# Antibody Fv designs against a Cellvibrionaceae phage protein

The target is a phage protein from Cellvibrionaceae, possibly a single domain of it: MANPTILIKEYNIIWEALAHYEKYLEQMSLSSSSEDEELIFDEKLQDIESARKTIQYGALNSYGVELK

The starting Fv, numbered sequentially along each chain, is: VH: QVQLPESGPRLVKPSETLSLTCSVSGESISNGGRRWTWIRQHPGKGLEWIGNILLEEFINYSPSLKTRLTISIDTSKNQFYLRLNSATAADTAVYYCARLYKIIMTLEGTEADEDVWGQGTTVTVSS VL: DIVMTQSPLSLPVTPGEPASISCRSSQSLPEDDGYTLLDWYLQKPGQSPQLLIYLVSKRFSGVPDRFSGSGSGTYFTLKISRVEAEDVGVYYCMQLSQLPYTFGQGTKVEIK

Predicted complex (target, then binder):
């Protein structure tokens, strides 16, 4: 089965969703009450950074579109 | 100013590997975000997209060539490559490397950045 | 694969006159987020191809306004309002909406 095609409009929505989640995680990390809790959010922020790169490169690879 | 000279052997024997290098100058290939592309043109014919590479994990191949085709990138040398195994006379063509344009969405609207092509190199597959 | 079919394949023109080239796709090129990934290239004699039009109708930087593109679905047109001697060469449409990317066969424009 060929890979499903992600539309430009879908890449844009995912990009926006990741941006909102990143902002949420930054706030949770800043407001955490312990080092253990802060680490959990910081690890998720690293996952978000990786996910944004993957999504950006996916859109560039498929369509040559740079997501903003 | 970005330039994309192609290089490699101009005569390839049948069954051997056709290998070409595109040397990128004026831009770092590691800056990302570009479709580094191979396109060929058979004698007296039109253009055929062969494949492109963004990064090692983002490679597209023409299905008709995929079983014989490898496209790779070396960021330290600022180069990308075409390897086409088991060459036949049907692979005789002018080979271009290109940096395909990128669509950029700005506050003023949609724009495209510069589309850049090499000058092309003729490869003949003949005994 | 999406097959792109150009018409005419040969177009002799008189300088100062208009020219029109059509490109038909074997399946509809979708409009995605308001854009259709259909381009026009010109290959002048002895030169590499150069981008003229992207996204159906947008002129690339430095392309004269005598060039215009239009179309949707399966039918696309490149028009030159007044052909100049420097416009001779082979024109290609290219679809980038779906892999593999495919070109039309080319339309050779020449002065008659």
């Amino acid at each position: 089965m060929a890979n499903p095609t992600i539309l430009i409009k879908e890449y844009n929505i995912i990009w926006e969703a990741l941006a909102h989640y990143e902002k949420y995680l930054e706030q949770m990390s800043l407001s955490s009450s312990s080092e253990d809790e802060e680490l959990i959010f910081d690890e998720k922020l690293q996952d978000i950074e990786s996910a944004r790169k993957t999504i950006q490169y996916g859109a560039l690879n498929s369509y040559g579109v740079e997501l903003k | 100013q970005v330039q994309l000279p192609e290089s490699g052997p101009r005569l390839v024997k049948p069954s051997e590997t056709l290998s070409l290098t595109c040397s990128v100058s004026g831009e770092s290939i590691s800056n990302g975000g570009r479709r580094w592309t191979w396109i060929r043109q058979h004698p007296g014919k039109g253009l055929e997209w062969i494949g492109n590479i963004l990064l090692e994990e983002f490679i597209n191949y023409s299905p008709s060539l995929k079983t014989r085709l490898t496209i790779s990138i070396d960021t330290s040398k600022n180069q990308f490559y075409l390897r086409l195994n088991s060459a036949t006379a049907a692979d005789t063509a002018v080979y271009y490397c290109a940096r395909l344009y990128k669509i950029i969405m700005t506050l003023e609207g949609t724009e495209a950045d510069e589309d850049v092509w090499g000058q092309g190199t003729t490869v003949t597959v003949s005994s | 694969d999406i097959v792109m079919t150009q018409s005419p394949l040969s177009l002799p023109v008189t300088p100062g006159e208009p020219a029109s080239i059509s490109c038909r796709s074997s399946q509809s090129l979708p409009e995605d987020d308001g854009y259709t990934l259909l381009d026009w290239y010109l290959q002048k004699p002895g030169q590499s191809p150069q981008l003229l039009i992207y996204l159906v109708s947008k002129r690339f930087s430095g392309v004269p306004d005598r060039f215009s593109g239009s179309g949707s679905g399966t039918y696309f047109t490149l028009k030159i309002s007044r052909v100049e001697a420097e416009d001779v060469g082979v024109y290609y449409c290219m679809q980038l909406s779906q892999l593999p990317y495919t070109f039309g066969q080319g339309t050779k424009v020449e002065i008659k």

All structures and outcomes here are computed predictions, and none has been tested experimentally.

## Trial 1: heavy-chain p.Ile103Leu/p.Leu107Gly, light-chain p.Leu99Phe

Predicted binding is improved, and this design becomes the parent. In CDR-H3, Leu103 keeps isoleucine's backbone hydrogen bonds to target Gly64 and Glu66 and its contact with target Val65, while position 107 stays off the target. In CDR-L3, Phe99 brushes target Asn61 and Ser62, which leucine did not reach. Heavy-chain Arg35 also settles against target Gly64. The larger ring may help fill the interface, but no edit can be credited alone.

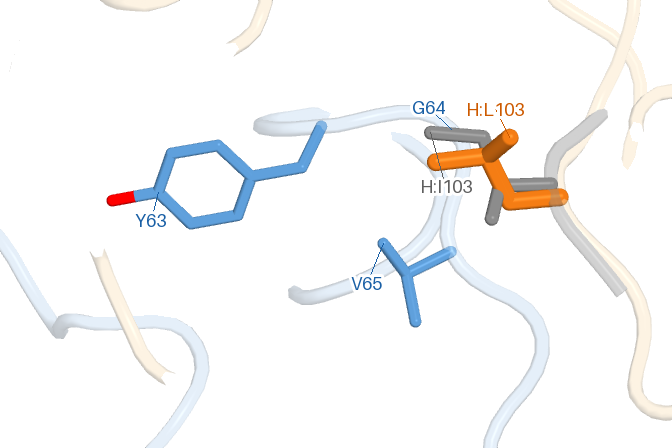
Heavy-chain p.Ile103Leu near target Tyr63, Gly64 and Val65, with the old side chain gray, the new one orange and target residues blue. In every panel, a dashed line is a polar contact in that particular model; the text goes by what most predictions agree on, which may be fewer bonds.

## Trial 2: heavy-chain p.Thr106Val, light-chain p.Glu31Asp

Predicted binding is unchanged, so the parent stays. Neither CDR-H3 position 106 nor CDR-L1 position 31 holds a lasting target contact before or after these conservative edits. Light-chain Asp33 slips off target Ile8 at no evident cost.

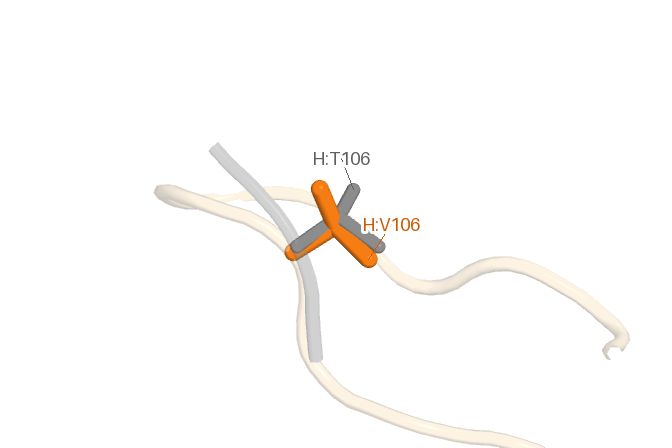
Heavy-chain p.Thr106Val, with no target residue near enough to draw.

## Trial 3: heavy-chain p.Arg35Gly/p.Leu103Ile, light-chain p.Phe99Trp

The modelled interaction gets weaker, and the edits are dropped. Glycine at CDR-H1 position 35 gives up target Gly64, although neighbouring Arg34 takes over that contact. Ile103 keeps leucine's contacts, and the bulkier Trp99 only grazes target Met1 and Asn61. Light-chain Asp32 and Asp33 lose hydrogen bonds to the target's Lys9 backbone and Asn12, respectively, so a looser CDR-L1 may contribute.

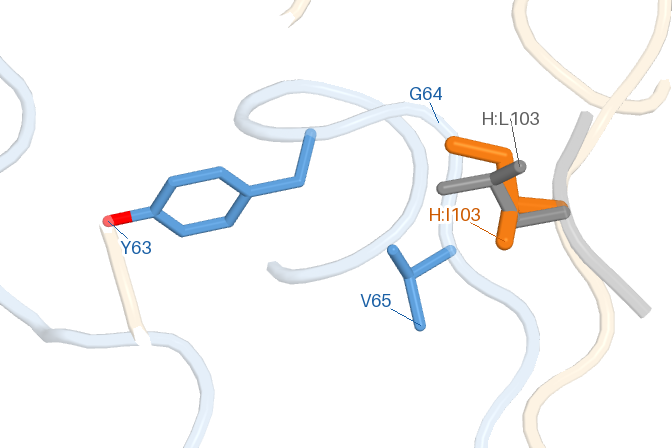
Heavy-chain p.Leu103Ile beside target Tyr63, Gly64 and Val65.

## Trial 4: light-chain p.Asp33Ser/p.Tyr35Lys/p.Tyr101Ser

Predicted binding is reduced, and the parent is kept. In CDR-L1, Asp33 lies against target Ile8 and Lys9 and hydrogen-bonds to Asn12, whereas serine makes only a hydrogen bond to the Lys9 backbone. Lys35 loses tyrosine's contact with target Ile8, and Ser101 in CDR-L3 loses a faint touch on target Asn61 and Ser62. Uncovering hydrophobic Ile8 and adding positive charge near Lys9 are both plausible costs.

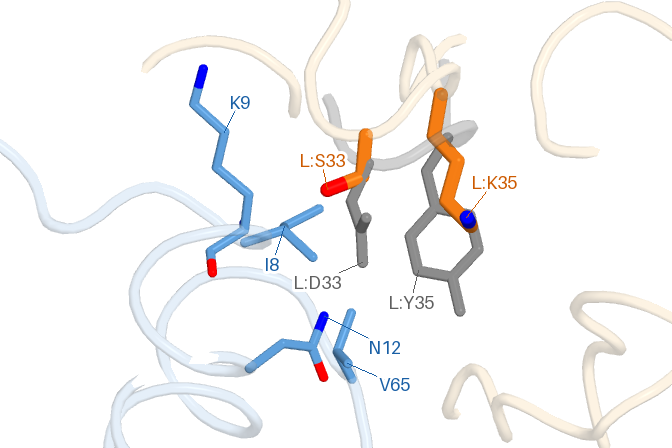
Light-chain p.Asp33Ser/p.Tyr35Lys with target Ile8, Lys9, Asn12 and Val65.

## Trial 5: light-chain p.Leu37Pro/p.Tyr101His

The modelled interaction holds level, and neither edit is kept. Pro37 in CDR-L1 rests on target Tyr63 as leucine does, while His101 gives up tyrosine's marginal contacts. Heavy-chain Ile104 reaches target Lys68, and heavy-chain Met105 meets target Ile8 and hydrogen-bonds backbone to backbone with Glu66. These gains may be offset by light-chain Asp33 releasing target Ile8 and Asn12.

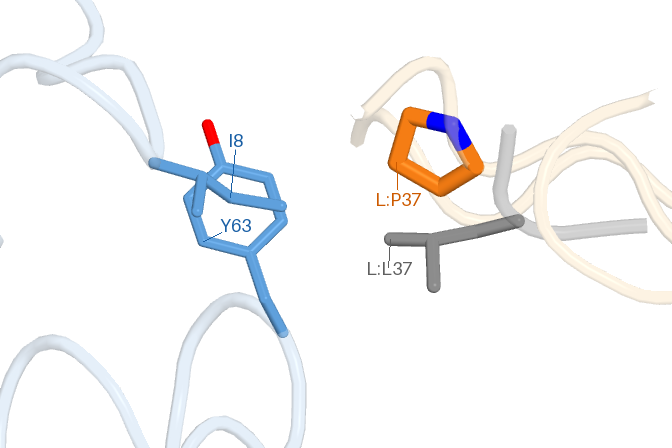
Light-chain p.Leu37Pro next to target Ile8 and Tyr63.

## Trial 6: heavy-chain p.Leu54Ile/p.Phe58Tyr, light-chain p.Asp33Pro

Predicted binding is unchanged, leaving the parent in place. In CDR-H2, Ile54 covers target Tyr57, Leu60 and Asn61 just as leucine does, and Tyr58 adds target Gly58 to phenylalanine's contacts with Tyr57 and Asn61. This helical face appears to accept side chains of similar size and character. Pro33 retains only target Ile8, suggesting that aspartate's hydrogen bond to Asn12 is dispensable.

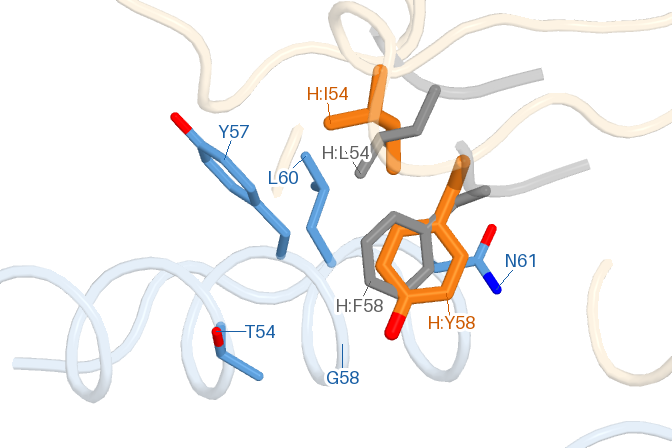
Heavy-chain p.Leu54Ile/p.Phe58Tyr against target Thr54, Tyr57, Gly58, Leu60 and Asn61.

## Trial 7: heavy-chain p.Asn60Ser, light-chain p.Tyr35Lys/p.Leu37Phe

This combination weakens the modelled interaction and is discarded. Ser60 in CDR-H2 preserves the hydrogen bond to target Asn61, and Phe37 reaches target Ile8 as well as Tyr63. Lys35, however, only skims Ile8, which tyrosine covers, and light-chain Asp33 leaves target Lys9. Trial 4 shares p.Tyr35Lys, which casts suspicion on that edit without isolating it.

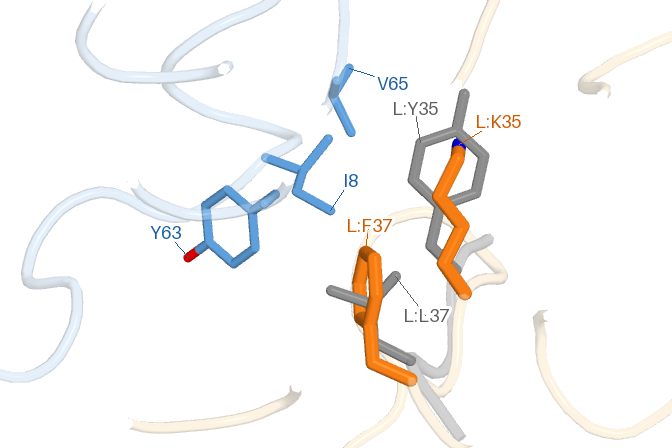
Light-chain p.Tyr35Lys/p.Leu37Phe near target Ile8, Tyr63 and Val65.

## Trial 8: heavy-chain p.Leu103Asn, light-chain p.Asp32Ile

Predicted binding is sharply reduced, and the parent stands. The variant cannot be placed reliably on the target, so its contacts are unknown. In the parent, Asp32 in CDR-L1 hydrogen-bonds to the backbone of target Ile8 and Lys9, which isoleucine's side chain cannot do. Asn103 also replaces the hydrophobic partner of target Val65 with a polar amide. Either edit could be responsible.

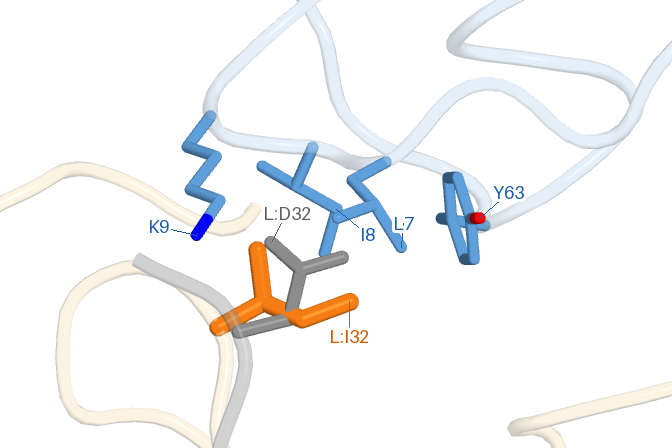
Light-chain p.Asp32Ile laid onto the parent's pose, with target Leu7, Ile8, Lys9 and Tyr63.

## Trial 9: heavy-chain p.Leu103Thr, light-chain p.Asp33Tyr

Predicted binding is unchanged, and the edits are not carried forward. Thr103 loses target Val65 but keeps the backbone bonds to Gly64 and Glu66, which may matter more than the side chain. Tyr33 preserves aspartate's contacts and also leans on target Asn12. Heavy-chain Ile104 and Met105 engage target Lys68 and Glu66, respectively, perhaps compensating for the smaller threonine.

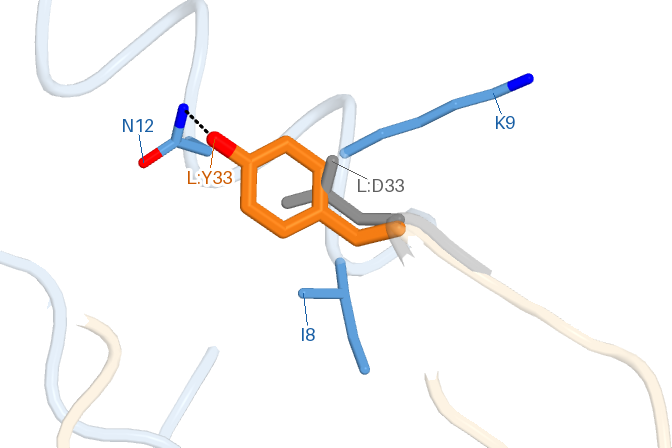
Light-chain p.Asp33Tyr with target Ile8, Lys9 and Asn12.

## Trial 10: light-chain p.Asp32Gln/p.Phe99Ser

The modelled interaction gets weaker, so the parent remains. Gln32 still touches target Leu7 and Ile8 and adds Tyr63, but loses aspartate's hydrogen bonds to the Ile8 and Lys9 backbone. A short carboxylate is well suited to exposed backbone amides at the start of a helix, and a longer, neutral side chain is probably a poor substitute. Ser99 also falls short of target Asn61 and Ser62, so the loss may be shared.

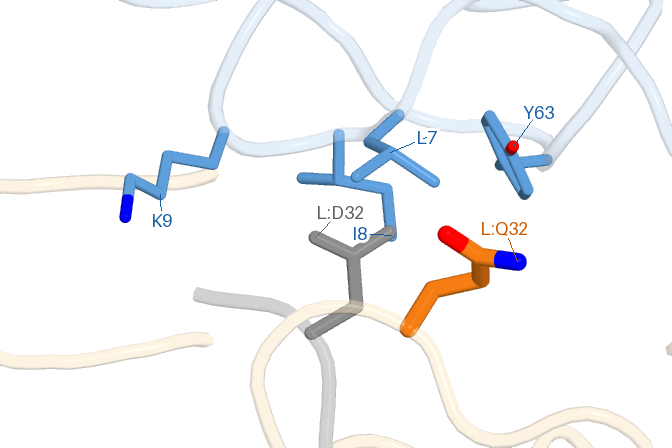
Light-chain p.Asp32Gln beside target Leu7, Ile8, Lys9 and Tyr63.

## Trial 11: heavy-chain p.Lys102Arg/p.Leu103Ile, light-chain p.Phe99Leu

Predicted binding is reduced, and these edits are set aside. Arg102 in CDR-H3 reproduces lysine's salt bridge to target Glu66 and its contact with Leu60, and Ile103 matches leucine's contacts. Only the light touch of position 99 on target Asn61 and Ser62 disappears, so contacts explain little. The edits at 103 and 99 reverse part of trial 1, so the arginine need not be at fault.

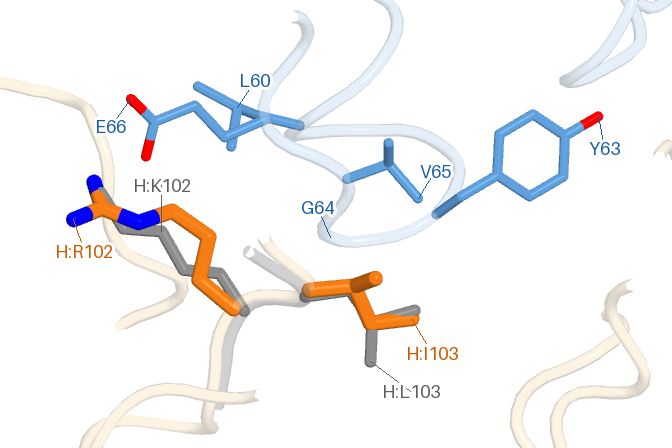
Heavy-chain p.Lys102Arg/p.Leu103Ile with target Leu60, Tyr63, Gly64, Val65 and Glu66.

## Trial 12: heavy-chain p.Tyr101Lys/p.Thr106Val, light-chain p.Leu37Pro

The modelled interaction gets stronger, making this the new parent. In CDR-H3, Lys101 grazes target Gly64 and Val106 lies against target Lys68, both from positions that previously made no lasting contact. Pro37 stays on target Tyr63. Heavy-chain Arg35 gains a hydrogen bond to the Tyr63 backbone, and heavy-chain Ile104 and Met105 reach target Lys68 and Ile8, while light-chain Asp33 releases Ile8 and Asn12. The valine and proline each appeared in a neutral trial, so the gain may come from Lys101 or from the combination.

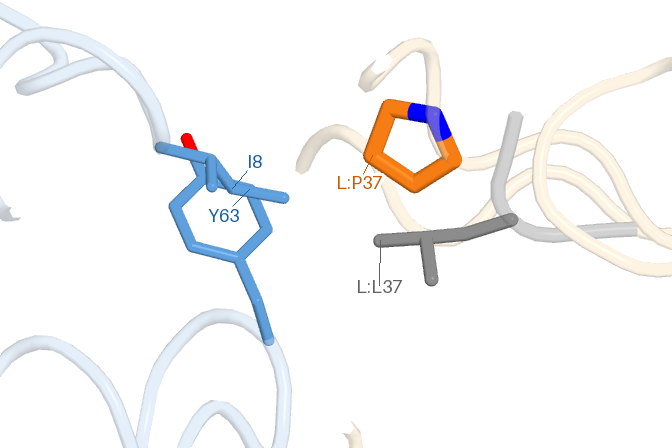
Light-chain p.Leu37Pro alongside target Ile8 and Tyr63.

## Trial 13: heavy-chain p.Thr110Ile/p.Asp115Glu

Predicted binding is improved, and both CDR-H3 edits pass into the parent. Unlike threonine, Ile110 reaches the edge of target Ile8 and Val65, a hydrophobic patch that suits an aliphatic side chain. Position 115 stays clear of the target, and heavy-chain Ile104 gains contact with target Glu66. The new contacts are modest, so an effect on loop shape is also possible.

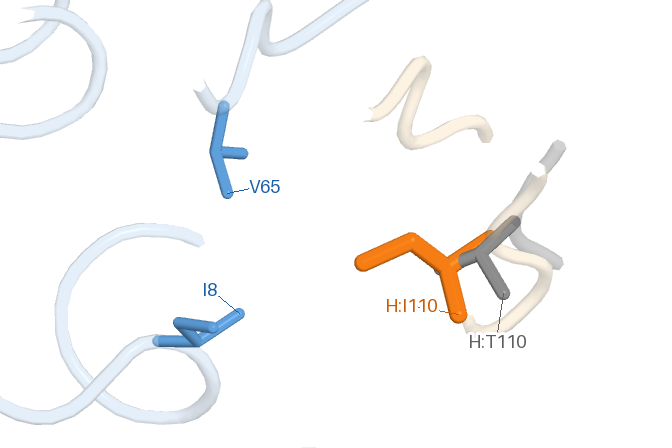
Heavy-chain p.Thr110Ile near target Ile8 and Val65.

## Trial 14: heavy-chain p.Leu103Phe, light-chain p.Ser97Arg

The modelled interaction gets much weaker, and the parent is retained. Phe103 keeps the backbone bonds and target Val65 while also pressing on Gly64. Arg97 in CDR-L3 loses serine's faint contact with target Tyr63. The whole pose shifts: heavy-chain Arg35 leaves target Tyr63 and Gly64 for the Asn61 backbone, and heavy-chain Asn60 loses its hydrogen bond to Asn61. Both new side chains are larger, so crowding is a plausible cause.

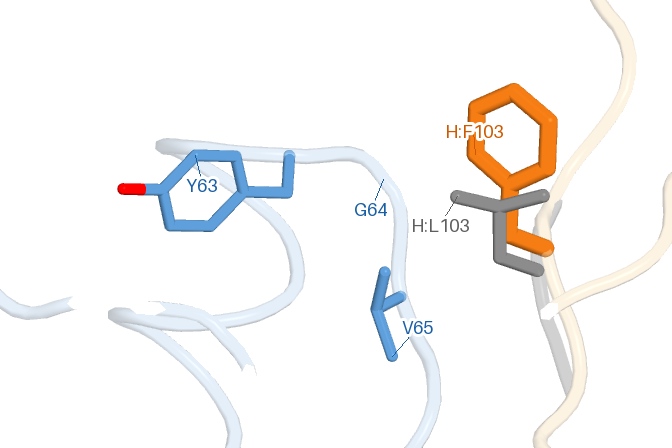
Heavy-chain p.Leu103Phe against target Tyr63, Gly64 and Val65.

## Trial 15: heavy-chain p.Ile104Lys, light-chain p.Pro30Leu/p.Asp32Glu

Predicted binding is greatly reduced, and no edit is kept. No trustworthy pose emerges, leaving only the parent's contacts to reason from. Ile104 lies along target Glu66 and Lys68, where lysine might be repelled by the latter. Pro30 touches target Leu7 and probably stiffens CDR-L1. Glu32 keeps aspartate's charge but may be too long for its hydrogen bonds to the target's Ile8 and Lys9 backbone.

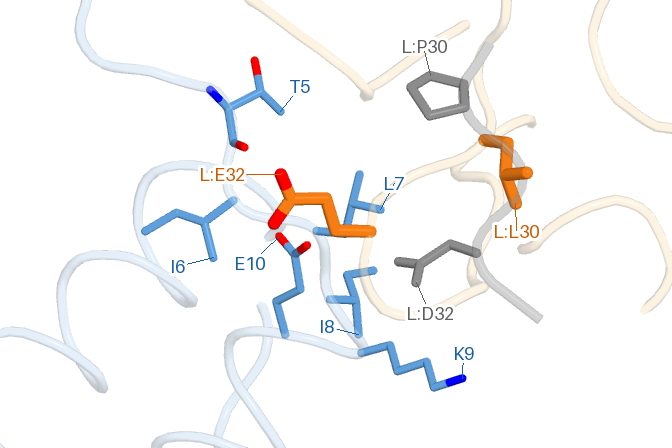
Light-chain p.Pro30Leu/p.Asp32Glu laid onto the parent's pose, with target residues Thr5 through Glu10.

## Trial 16: heavy-chain p.Leu54Tyr/p.Lys102Tyr

These edits make the modelled interaction far weaker and are dropped. Tyr54 keeps target Leu60 but trades Asn61 for Tyr57. Tyr102 adds target Leu60, yet replaces the salt bridge to Glu66 with a hydrogen bond. Heavy-chain Arg35 loses its bond to the target's Tyr63 backbone, and heavy-chain Ile104 leaves Glu66. The lost charge pair and the bulk of both rings around Leu60 may each contribute.

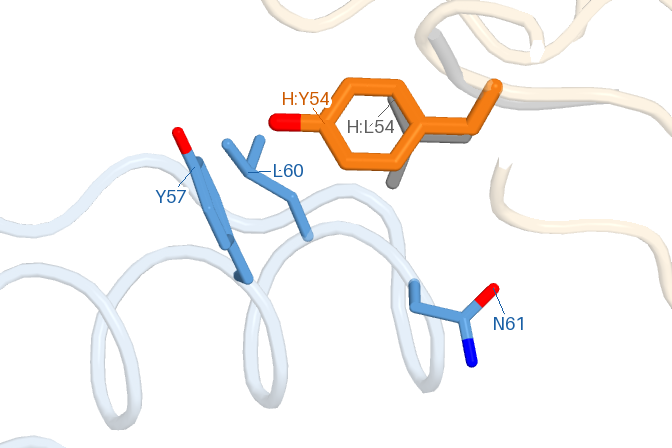
Heavy-chain p.Leu54Tyr beside target Tyr57, Leu60 and Asn61.

## Trial 17: heavy-chain p.Gly107Pro, light-chain p.Ser97Pro/p.Phe99Met

Predicted binding is reduced by a wide margin, and the parent stays. Gly107 now makes a backbone hydrogen bond to target Asn12, which is lost with proline, a rigid residue lacking an amide hydrogen. Pro97 sits more firmly on target Tyr63 than serine does, but Met99 only brushes Asn61, whereas phenylalanine by now rests on both Asn61 and Ser62. Heavy-chain Ile104 leaves target Glu66 and Lys68, suggesting that CDR-H3 is disturbed.

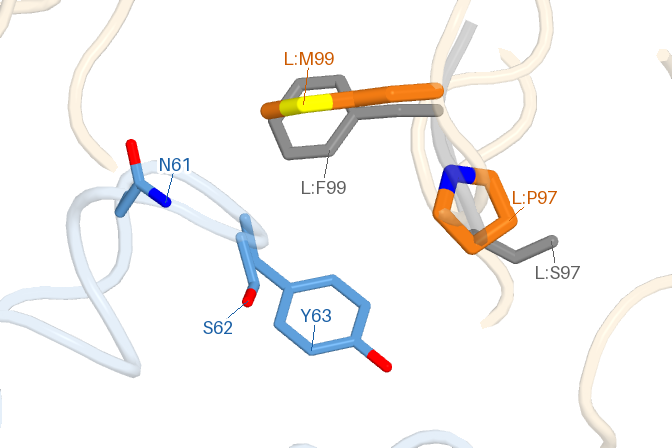
Light-chain p.Ser97Pro/p.Phe99Met with target Asn61, Ser62 and Tyr63.

## The resulting design

The best design comes from trial 13, with a confidently modelled interface and predicted binding much improved over the start. It carries heavy-chain p.Tyr101Lys/p.Ile103Leu/p.Thr106Val/p.Leu107Gly/p.Thr110Ile/p.Asp115Glu and light-chain p.Leu37Pro/p.Leu99Phe.

Its sequence is: VH: QVQLPESGPRLVKPSETLSLTCSVSGESISNGGRRWTWIRQHPGKGLEWIGNILLEEFINYSPSLKTRLTISIDTSKNQFYLRLNSATAADTAVYYCARLKKLIMVGEGIEADEEVWGQGTTVTVSS VL: DIVMTQSPLSLPVTPGEPASISCRSSQSLPEDDGYTPLDWYLQKPGQSPQLLIYLVSKRFSGVPDRFSGSGSGTYFTLKISRVEAEDVGVYYCMQLSQFPYTFGQGTKVEIK

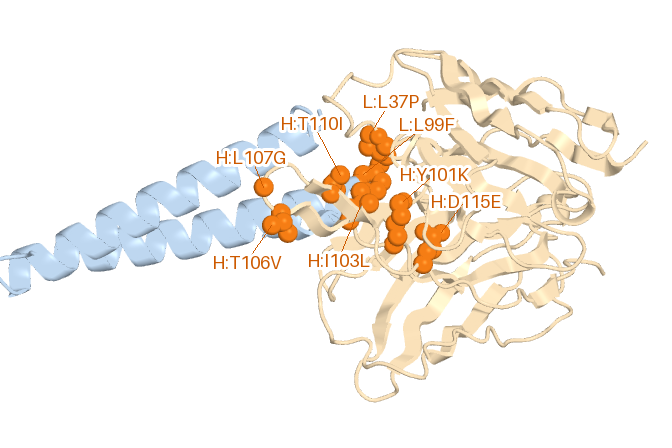
The whole final complex, with the target pale blue, the binder pale orange and side chains that differ from the start as orange spheres.

## What the target wants from a binder

The predictions favor a CDR-H3 that pairs backbone to backbone with the target's Gly64 to Lys68 stretch, through heavy-chain Leu103 and Met105. Around these, they favor a positive charge at 102 facing target Glu66, aliphatic side chains at 104, 106 and 110, and glycine at 107 beside target Asn12.

At the helix bearing target Ile8 and Lys9, the favored partners are light-chain Asp32, bonding to the backbone, and Tyr35, covering Ile8. Light-chain position 33 is more permissive, with proline and tyrosine both appearing in neutral trials.

On the target's Tyr57 to Tyr63 helix, the models favor a medium aliphatic residue at heavy-chain 54, an aromatic at 58, a hydrogen-bonding partner for target Asn61 at 60, and Arg35 reaching the Tyr63 backbone. Light-chain Pro37 and Phe99 complete this face.

Since every trial combines edits, the cautions are inferences. The predictions argue against replacing light-chain Asp32 or Phe99, and against lysine at light-chain 35 or arginine at light-chain 97. In the heavy chain, they disfavor aromatic rings at 54, 102 or 103, lysine at 104 and proline at 107.